Side-chain swaps in an antibody Fv against an Actinomycetes ANTAR domain protein

Target, an ANTAR domain protein from Actinomycetes: MDENRRLREENHQLKEGMQTRARIDRAMGMVVVLGGVTPDHAWDLLREVSMNTHTKLRIVAEALVAWPAGGALPDDVGHALGIALAAHTSAR

Starting Fv, numbered sequentially along each chain: VH: QVQLVQSGAEVKKPGSSVKVSCKASGYTFNKHNLHWVRQAPGQGLEWMGIIFLIFGSTYYNQRFKGRVTITADESTSTAYMELSSLRSEDTAVYYCARQGGPDISLGYWGQGTLVTVSS VL: DIVMTQTPLSLSVTPGQPASISCRSSQSLLRKYSGNQLHWYLQKPGQSPQLLIYKASNRASGVPDRFSGSGSGTDFTLKISRVEAEDVGVYYCMQSFQLPFTFGQGTKLEIK

A model of the two together, with the target as the first chain:
């Protein structure tokens, strides 16, 4: 087995994992601001949206991160996020 | 104080459209969702749709088969509900409502707008 | 759509006596972090609906403590410990678990 090919493949897999985590972290930060919630709650809100729309968490996060720059926020994700944020918003 | 003031009663013919307004005050308009609910005479409450103001998206109850459109004007803090192709069974009081507290409950209601559809 | 079923549809109560209204949903209304998405409203004669109870058991601001809500998942109850004349009207449950939101049929409460 070519050692250089194996190391390049491992590096690619690690880089993909880091990029996926970075997108989810950015989406969590957006949810913290939009919902006035803690980062742990933001994570669970994103998981709830993912489960309720049958959409992989990575895909939900990517859509949310792209949305402020003019990217499409799919209607089902927007509806699920809107309901989830409203359900967690504290009374003021 | 949170207040939702709706437009006045209307009498409409079948096949026409009606547009009911809901002017909001006492809060930051685009931070809260607005709902529309109707009630036919002697009947229960029927949920029509929601506008998610932060996202600008809408969802409509499929029972209205695309006849309902909800819009908002942030500069005047006013939401609108338009119901097209009116039928006599659309005769009802139409309410706007805002979510209240830490949930999507309907804590603040407008006074209602009677829409009468008659030949 | 989630079907909400209220019982009874009509209730006649002697002043000072308790009242109880049931609401059942066709599926669970429980969210993991935000609780039961079930709310109770009173519509007094000639008025707009007003929120009584949110998330199954929380009294809205200004609602007297003789009103209480209980239940979880699919079965919910609104109780009035001592009915007063001002409690007359129609009581509705509503779910906010998923779109479209849906109401129960309503329970008309009258004084004997």

All structures and effects on binding described here were computed rather than measured.

1. The variant with VH P102→M, VL R31→K and VL L99→A was compared with the starting baseline, and its predicted binding was far worse. VH P102 had rested against target A91, VL L99 against target H79 and I83, and VL R31 had formed a salt bridge with target E48. The variant could not be placed reliably. Lysine kept the charge but alanine shed hydrophobic surface, one possible cost.

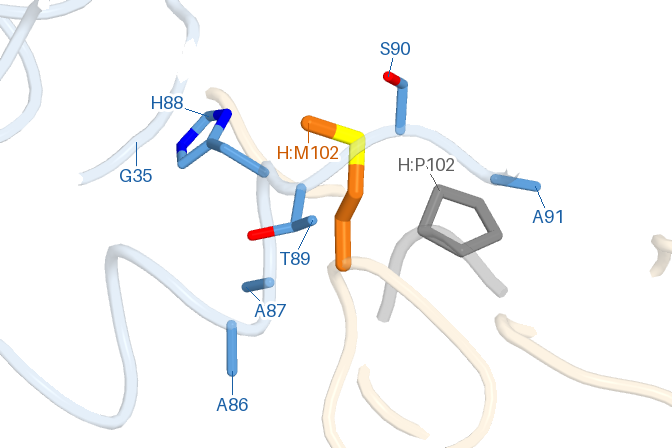
VH P102→M overlaid on the earlier pose near target H88 and A91, with the old side chain gray, the new one orange and target residues blue. Only one of the repeated predictions is pictured each time, with dashes for its possible hydrogen bonds; a bond that most other predictions lack is treated as absent in the text.

2. VH T58→S, Q99→D and I104→N yielded a binder predicted to grip more firmly, and it became the baseline. VH S58 kept the backbone hydrogen bond to target H79, and VH D99 still only grazed target A86. VH N104 gave up packing on target A86 but stayed against I83 and hydrogen-bonded to its backbone. That bond may have helped, although the swaps were not tested separately.

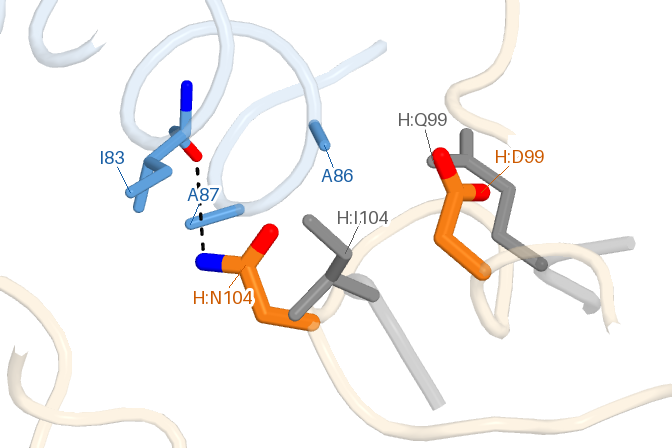
VH I104→N and Q99→D beside target I83, A86 and A87.

3. In silico, VH F55→G, G100→D and G101→I lowered affinity sharply. VH F55 had filled a hydrophobic patch around target W67, L73, L81 and L85, while the two VH glycines made little contact. No dependable pose emerged, but removing the ring from that patch was a likely cause.

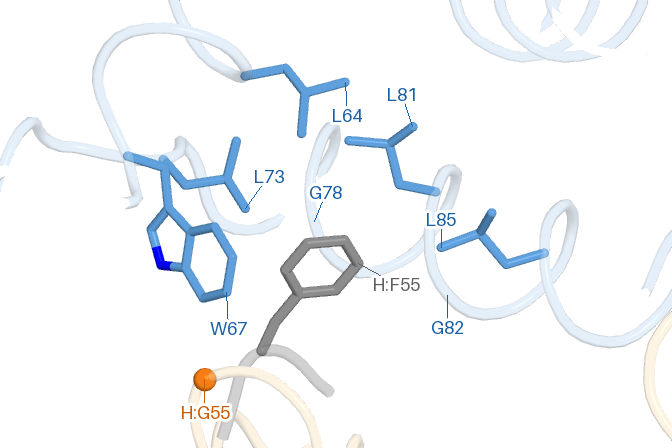
VH F55→G overlaid on the earlier pose near target W67, L73, L81 and L85.

4. With VH F55→S, Y59→I and G101→N, predicted affinity fell far below the baseline. The variant's position was unresolved. Small, polar serine was presumably a poor substitute in the hydrophobic patch, and isoleucine may not have reproduced the packing of VH Y59 on target H79.

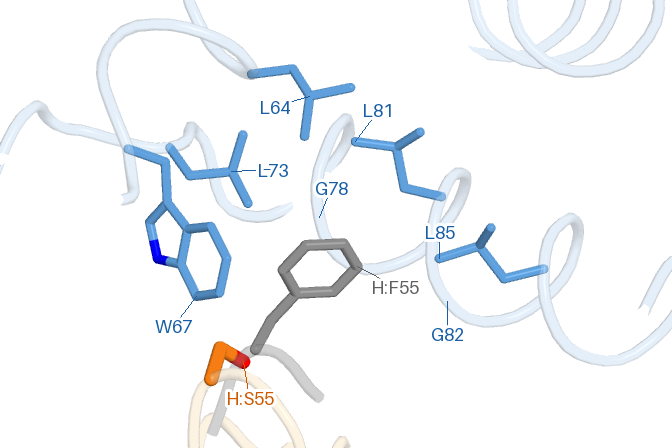
VH F55→S overlaid on the earlier pose near target W67, L81 and L85.

5. The computed outcome of VH F52→I, G100→V and D103→I was a strongly destabilized complex. VH F52 had lain across target H79, G82 and I83, and VH D103 had shared a backbone-to-backbone hydrogen bond with target A86. Beta-branched side chains restrict the backbone and might have disturbed both contacts, though there was no trustworthy pose to check.

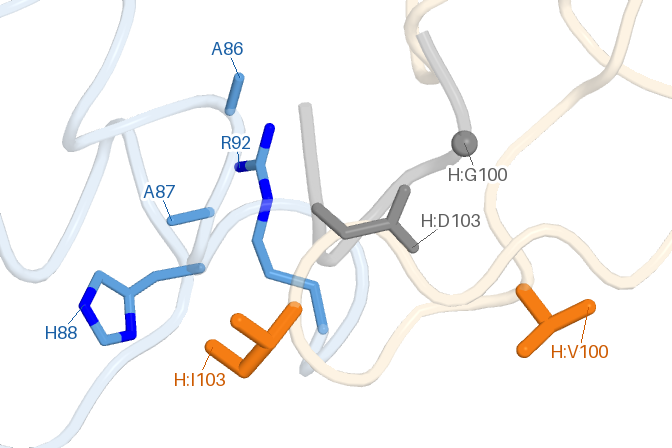
VH D103→I and G100→V near target A86, A87 and H88.

6. Once VH G101→I, P102→K and N104→L were made, the binder was expected to grip about as tightly as the baseline, which was retained. VH I101 made no lasting contact, VH K102 leaned on target H88, and VH L104 covered target I83 and A86 without the asparagine's hydrogen bond. VL Y33 switched its hydrogen bond from target R47 to D44. Gains and losses may have cancelled.

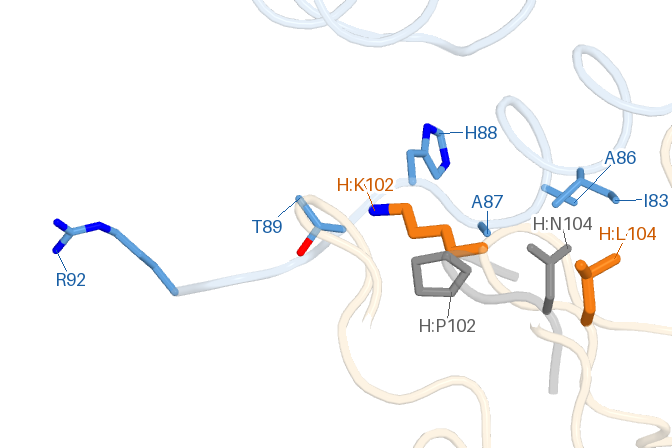
VH P102→K and N104→L near target I83, A86 and H88.

7. The variant with VH G100→P, VL Y33→R and VL S34→P was judged in the model to bind worse than the baseline. VL R33 replaced the tyrosine's hydrogen bond to target R47 with a salt bridge to D44, and VL P34 met target A87. However, VH N104 stopped packing against target I83. The prolines may have strained their loops enough to outweigh the new charge pair.

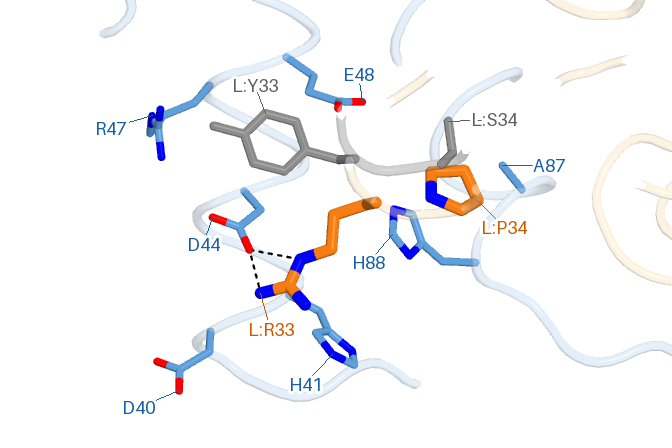
VL Y33→R and S34→P near target D44, R47 and A87.

8. VH G100→Y, VH D103→W and VL R31→T gave a binder with a much looser predicted grip. It had no credible placement. Threonine could not preserve the salt bridge from VL R31 to target E48, and the bulky aromatics may have crowded CDR-H3 where it met target A86.

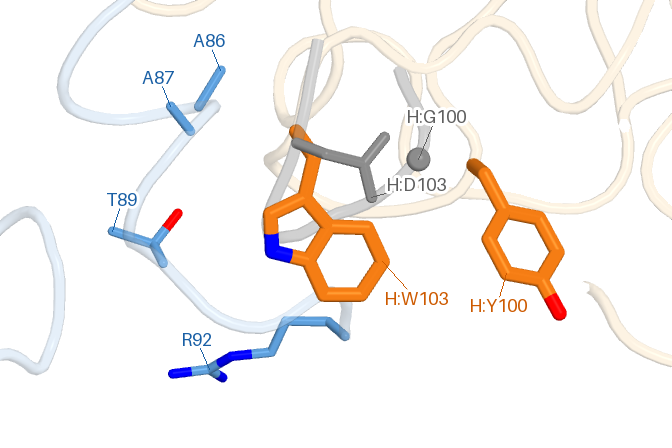
VH D103→W and G100→Y near target A86, A87 and T89.

9. VH N33→S, S58→T and N104→F were calculated to lower affinity greatly. VH N33 and N104 had hydrogen-bonded to the backbone of target G82 and I83, respectively. The new pose was uncertain, but serine may have been too short, and phenylalanine had no side-chain donor. VH T58, already present at the start, was a less likely culprit.

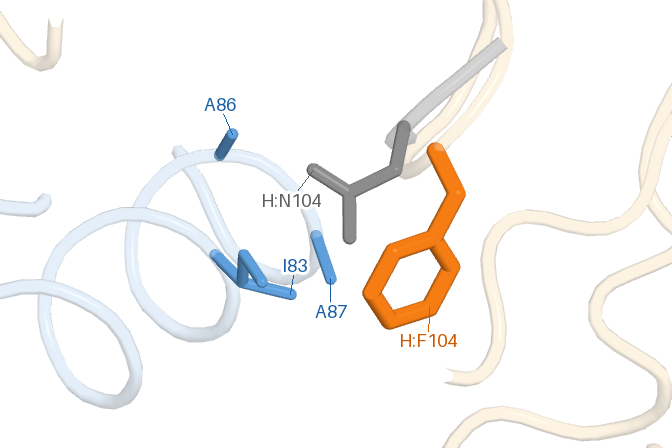
VH N104→F overlaid on the earlier pose near target I83, A86 and A87.

10. With VH N104→L, VL S34→T and VL Q37→K, predicted affinity improved, and all three were carried forward. VH L104 lay against target I83 and A86, VL T34 turned a glancing contact with target H88 into packing, and VL K37 just reached target A87. The gain came despite losing VH D103's bond to target A86 and VL R31's salt bridge. The same leucine had featured in neutral trial 6, so the VL swaps may have contributed.

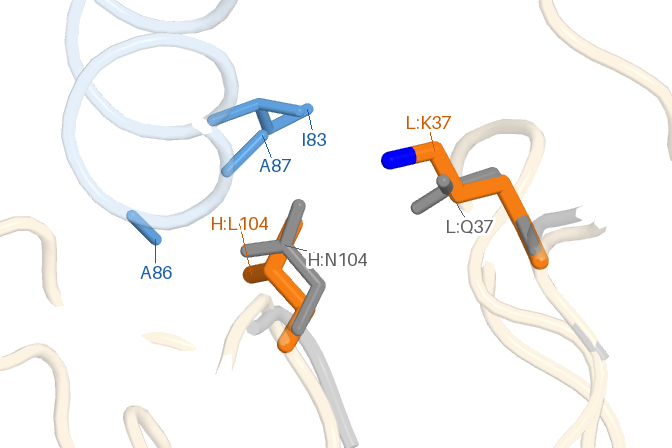
VH N104→L and VL Q37→K near target I83, A86 and A87.

11. VH N33→F, F52→M and F55→V severely destabilized the modelled complex relative to the new baseline. No clear binding position remained. Methionine and valine are hydrophobic, but probably could not cover the surface that the VH rings had spanned, including target W67, G82 and I83. The added bulk at VH 33 could also have interfered.

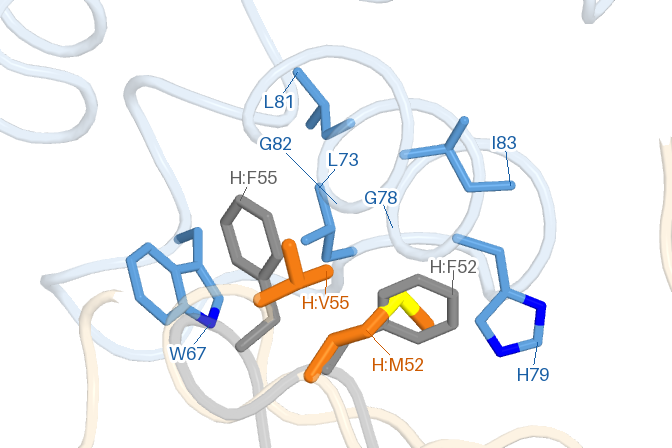
VH F55→V and F52→M overlaid on the earlier pose near target W67, H79 and I83.

12. After VH H32→D, F52→Q and F55→V, the binder was predicted to hold far more loosely than the baseline. Its placement was again unreliable. VH H32 had only brushed target R92, so losing the same two rings seemed the likelier explanation.

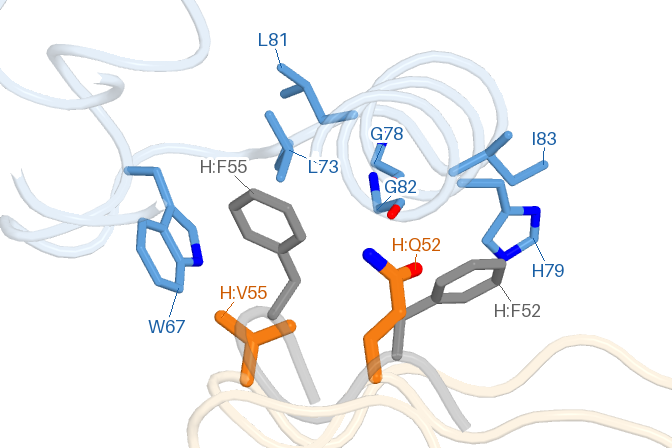
VH F55→V and F52→Q overlaid on the earlier pose near target W67, H79 and I83.

13. The variant with VH L53→P, G56→R and L104→N was computed to bind better and became the baseline. The pose shifted, and VH N104 hydrogen-bonded to the backbone of target A86. VH I54 gained contact with target W67, and VH S57 bonded to target H79 as VH F52 left it. Neither VH P53 nor R56 touched the target steadily, so any contribution was probably indirect, perhaps through the shape of CDR-H2.

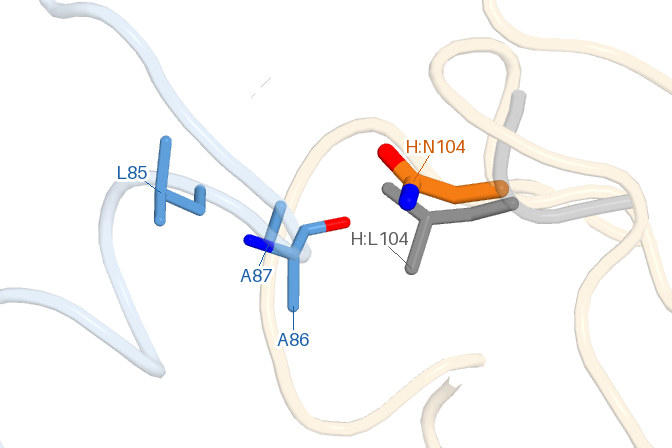
VH L104→N near target L85, A86 and A87, with the old binder overlaid on the new pose.

14. VH F52→W, VH Y59→R and VL R31→L produced a binder expected to grip far less firmly. VH F52 had fitted against target G82, I83 and A86, VH Y59 against target H79 and I83, and VL R31 had by now bonded to the backbone of target T89. Tryptophan may have been too large, arginine too polar and leucine unable to replace that bond, though no reliable structure confirmed this.

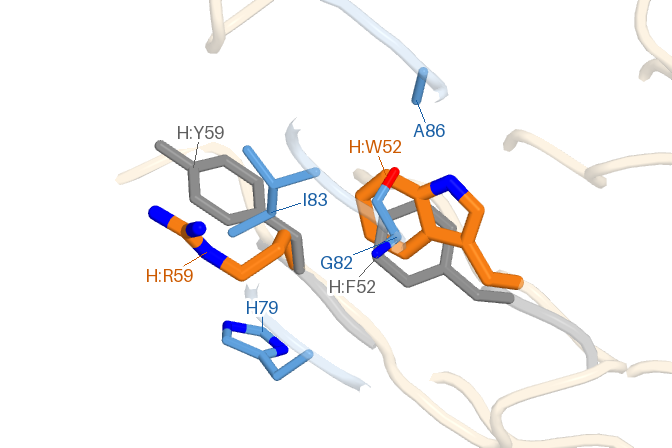
VH F52→W and Y59→R overlaid on the earlier pose near target H79, G82 and I83.

15. In silico, VH F52→N, VL F97→W and VL Q98→Y cut affinity steeply. Both VL residues had only skimmed target A87. With no settled pose, either losing the VH ring over target G82 and I83 or enlarging CDR-L3 could have been responsible.

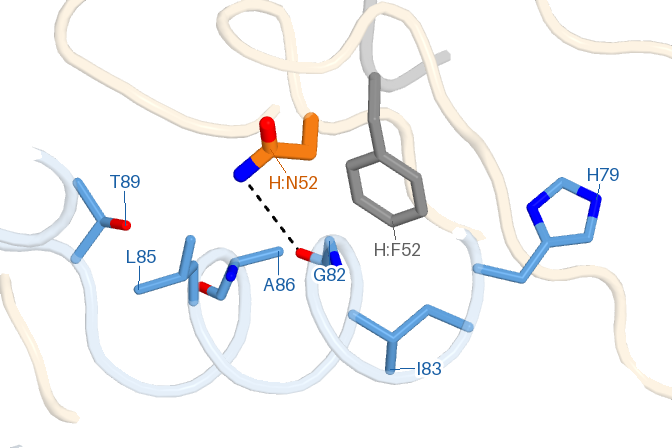
VH F52→N near target G82, I83 and A86.

16. With VH F55→Y, VL Y33→N and VL Q98→I, predicted affinity dropped far below the baseline. The complex could not be modelled convincingly. Tyrosine kept the ring at VH 55 but may have pushed a hydroxyl into the hydrophobic patch. VL Y33 had also lain along target D40, H41 and D44 and bonded to D44, a reach asparagine probably lacked.

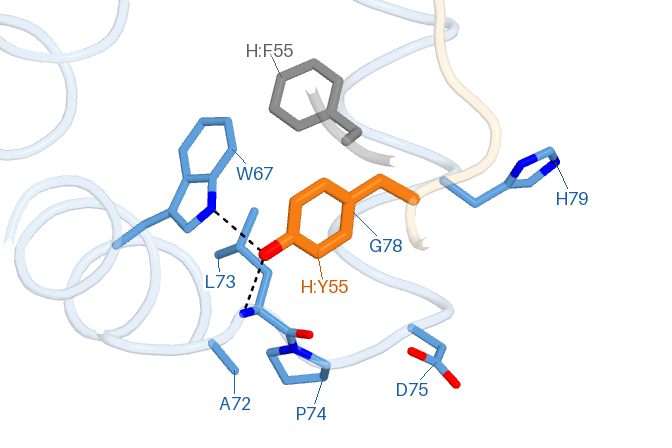
VH F55→Y near target W67, L73 and G78.

The best design came from trial 13 and carried VH L53→P, G56→R, T58→S, Q99→D and I104→N with VL S34→T and Q37→K. Its predicted binding was far better than the start's, with moderate confidence in the interface.

Final sequence: VH: QVQLVQSGAEVKKPGSSVKVSCKASGYTFNKHNLHWVRQAPGQGLEWMGIIFPIFRSSYYNQRFKGRVTITADESTSTAYMELSSLRSEDTAVYYCARDGGPDNSLGYWGQGTLVTVSS VL: DIVMTQTPLSLSVTPGQPASISCRSSQSLLRKYTGNKLHWYLQKPGQSPQLLIYKASNRASGVPDRFSGSGSGTDFTLKISRVEAEDVGVYYCMQSFQLPFTFGQGTKLEIK

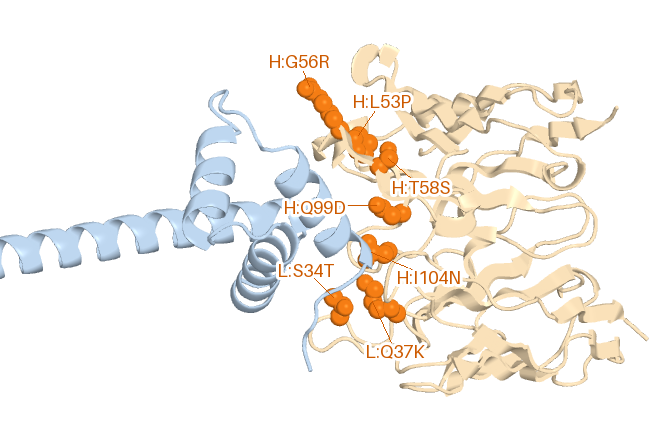
The final complex, with the target pale blue, the binder pale orange and side chains that differ from the start as orange spheres.

The predictions favored an aromatic core in CDR-H2: VH F55 in the target's W67, L73, L81 and L85 patch, VH F52 over target G82, I83 and A86, and VH Y59 against target H79 and I83. Around it they favored small polar residues at VH 57 and 58 bonding to target H79, and a medium-sized side chain at VH 104, where both asparagine and leucine appeared in improvements. VL R31 and Y33 supplied long hydrogen-bonding side chains toward target T89 and D44, while VL L99 added hydrophobic contact with target I83.

The main thing to avoid was replacing VH F52 or F55, even with another hydrophobic or aromatic residue. Every variant that changed VH N33, Y59, G100 or D103, or VL R31, Y33 or Q98, was also predicted to bind worse. Because the swaps always came in groups, these were recurring patterns rather than effects established for single residues.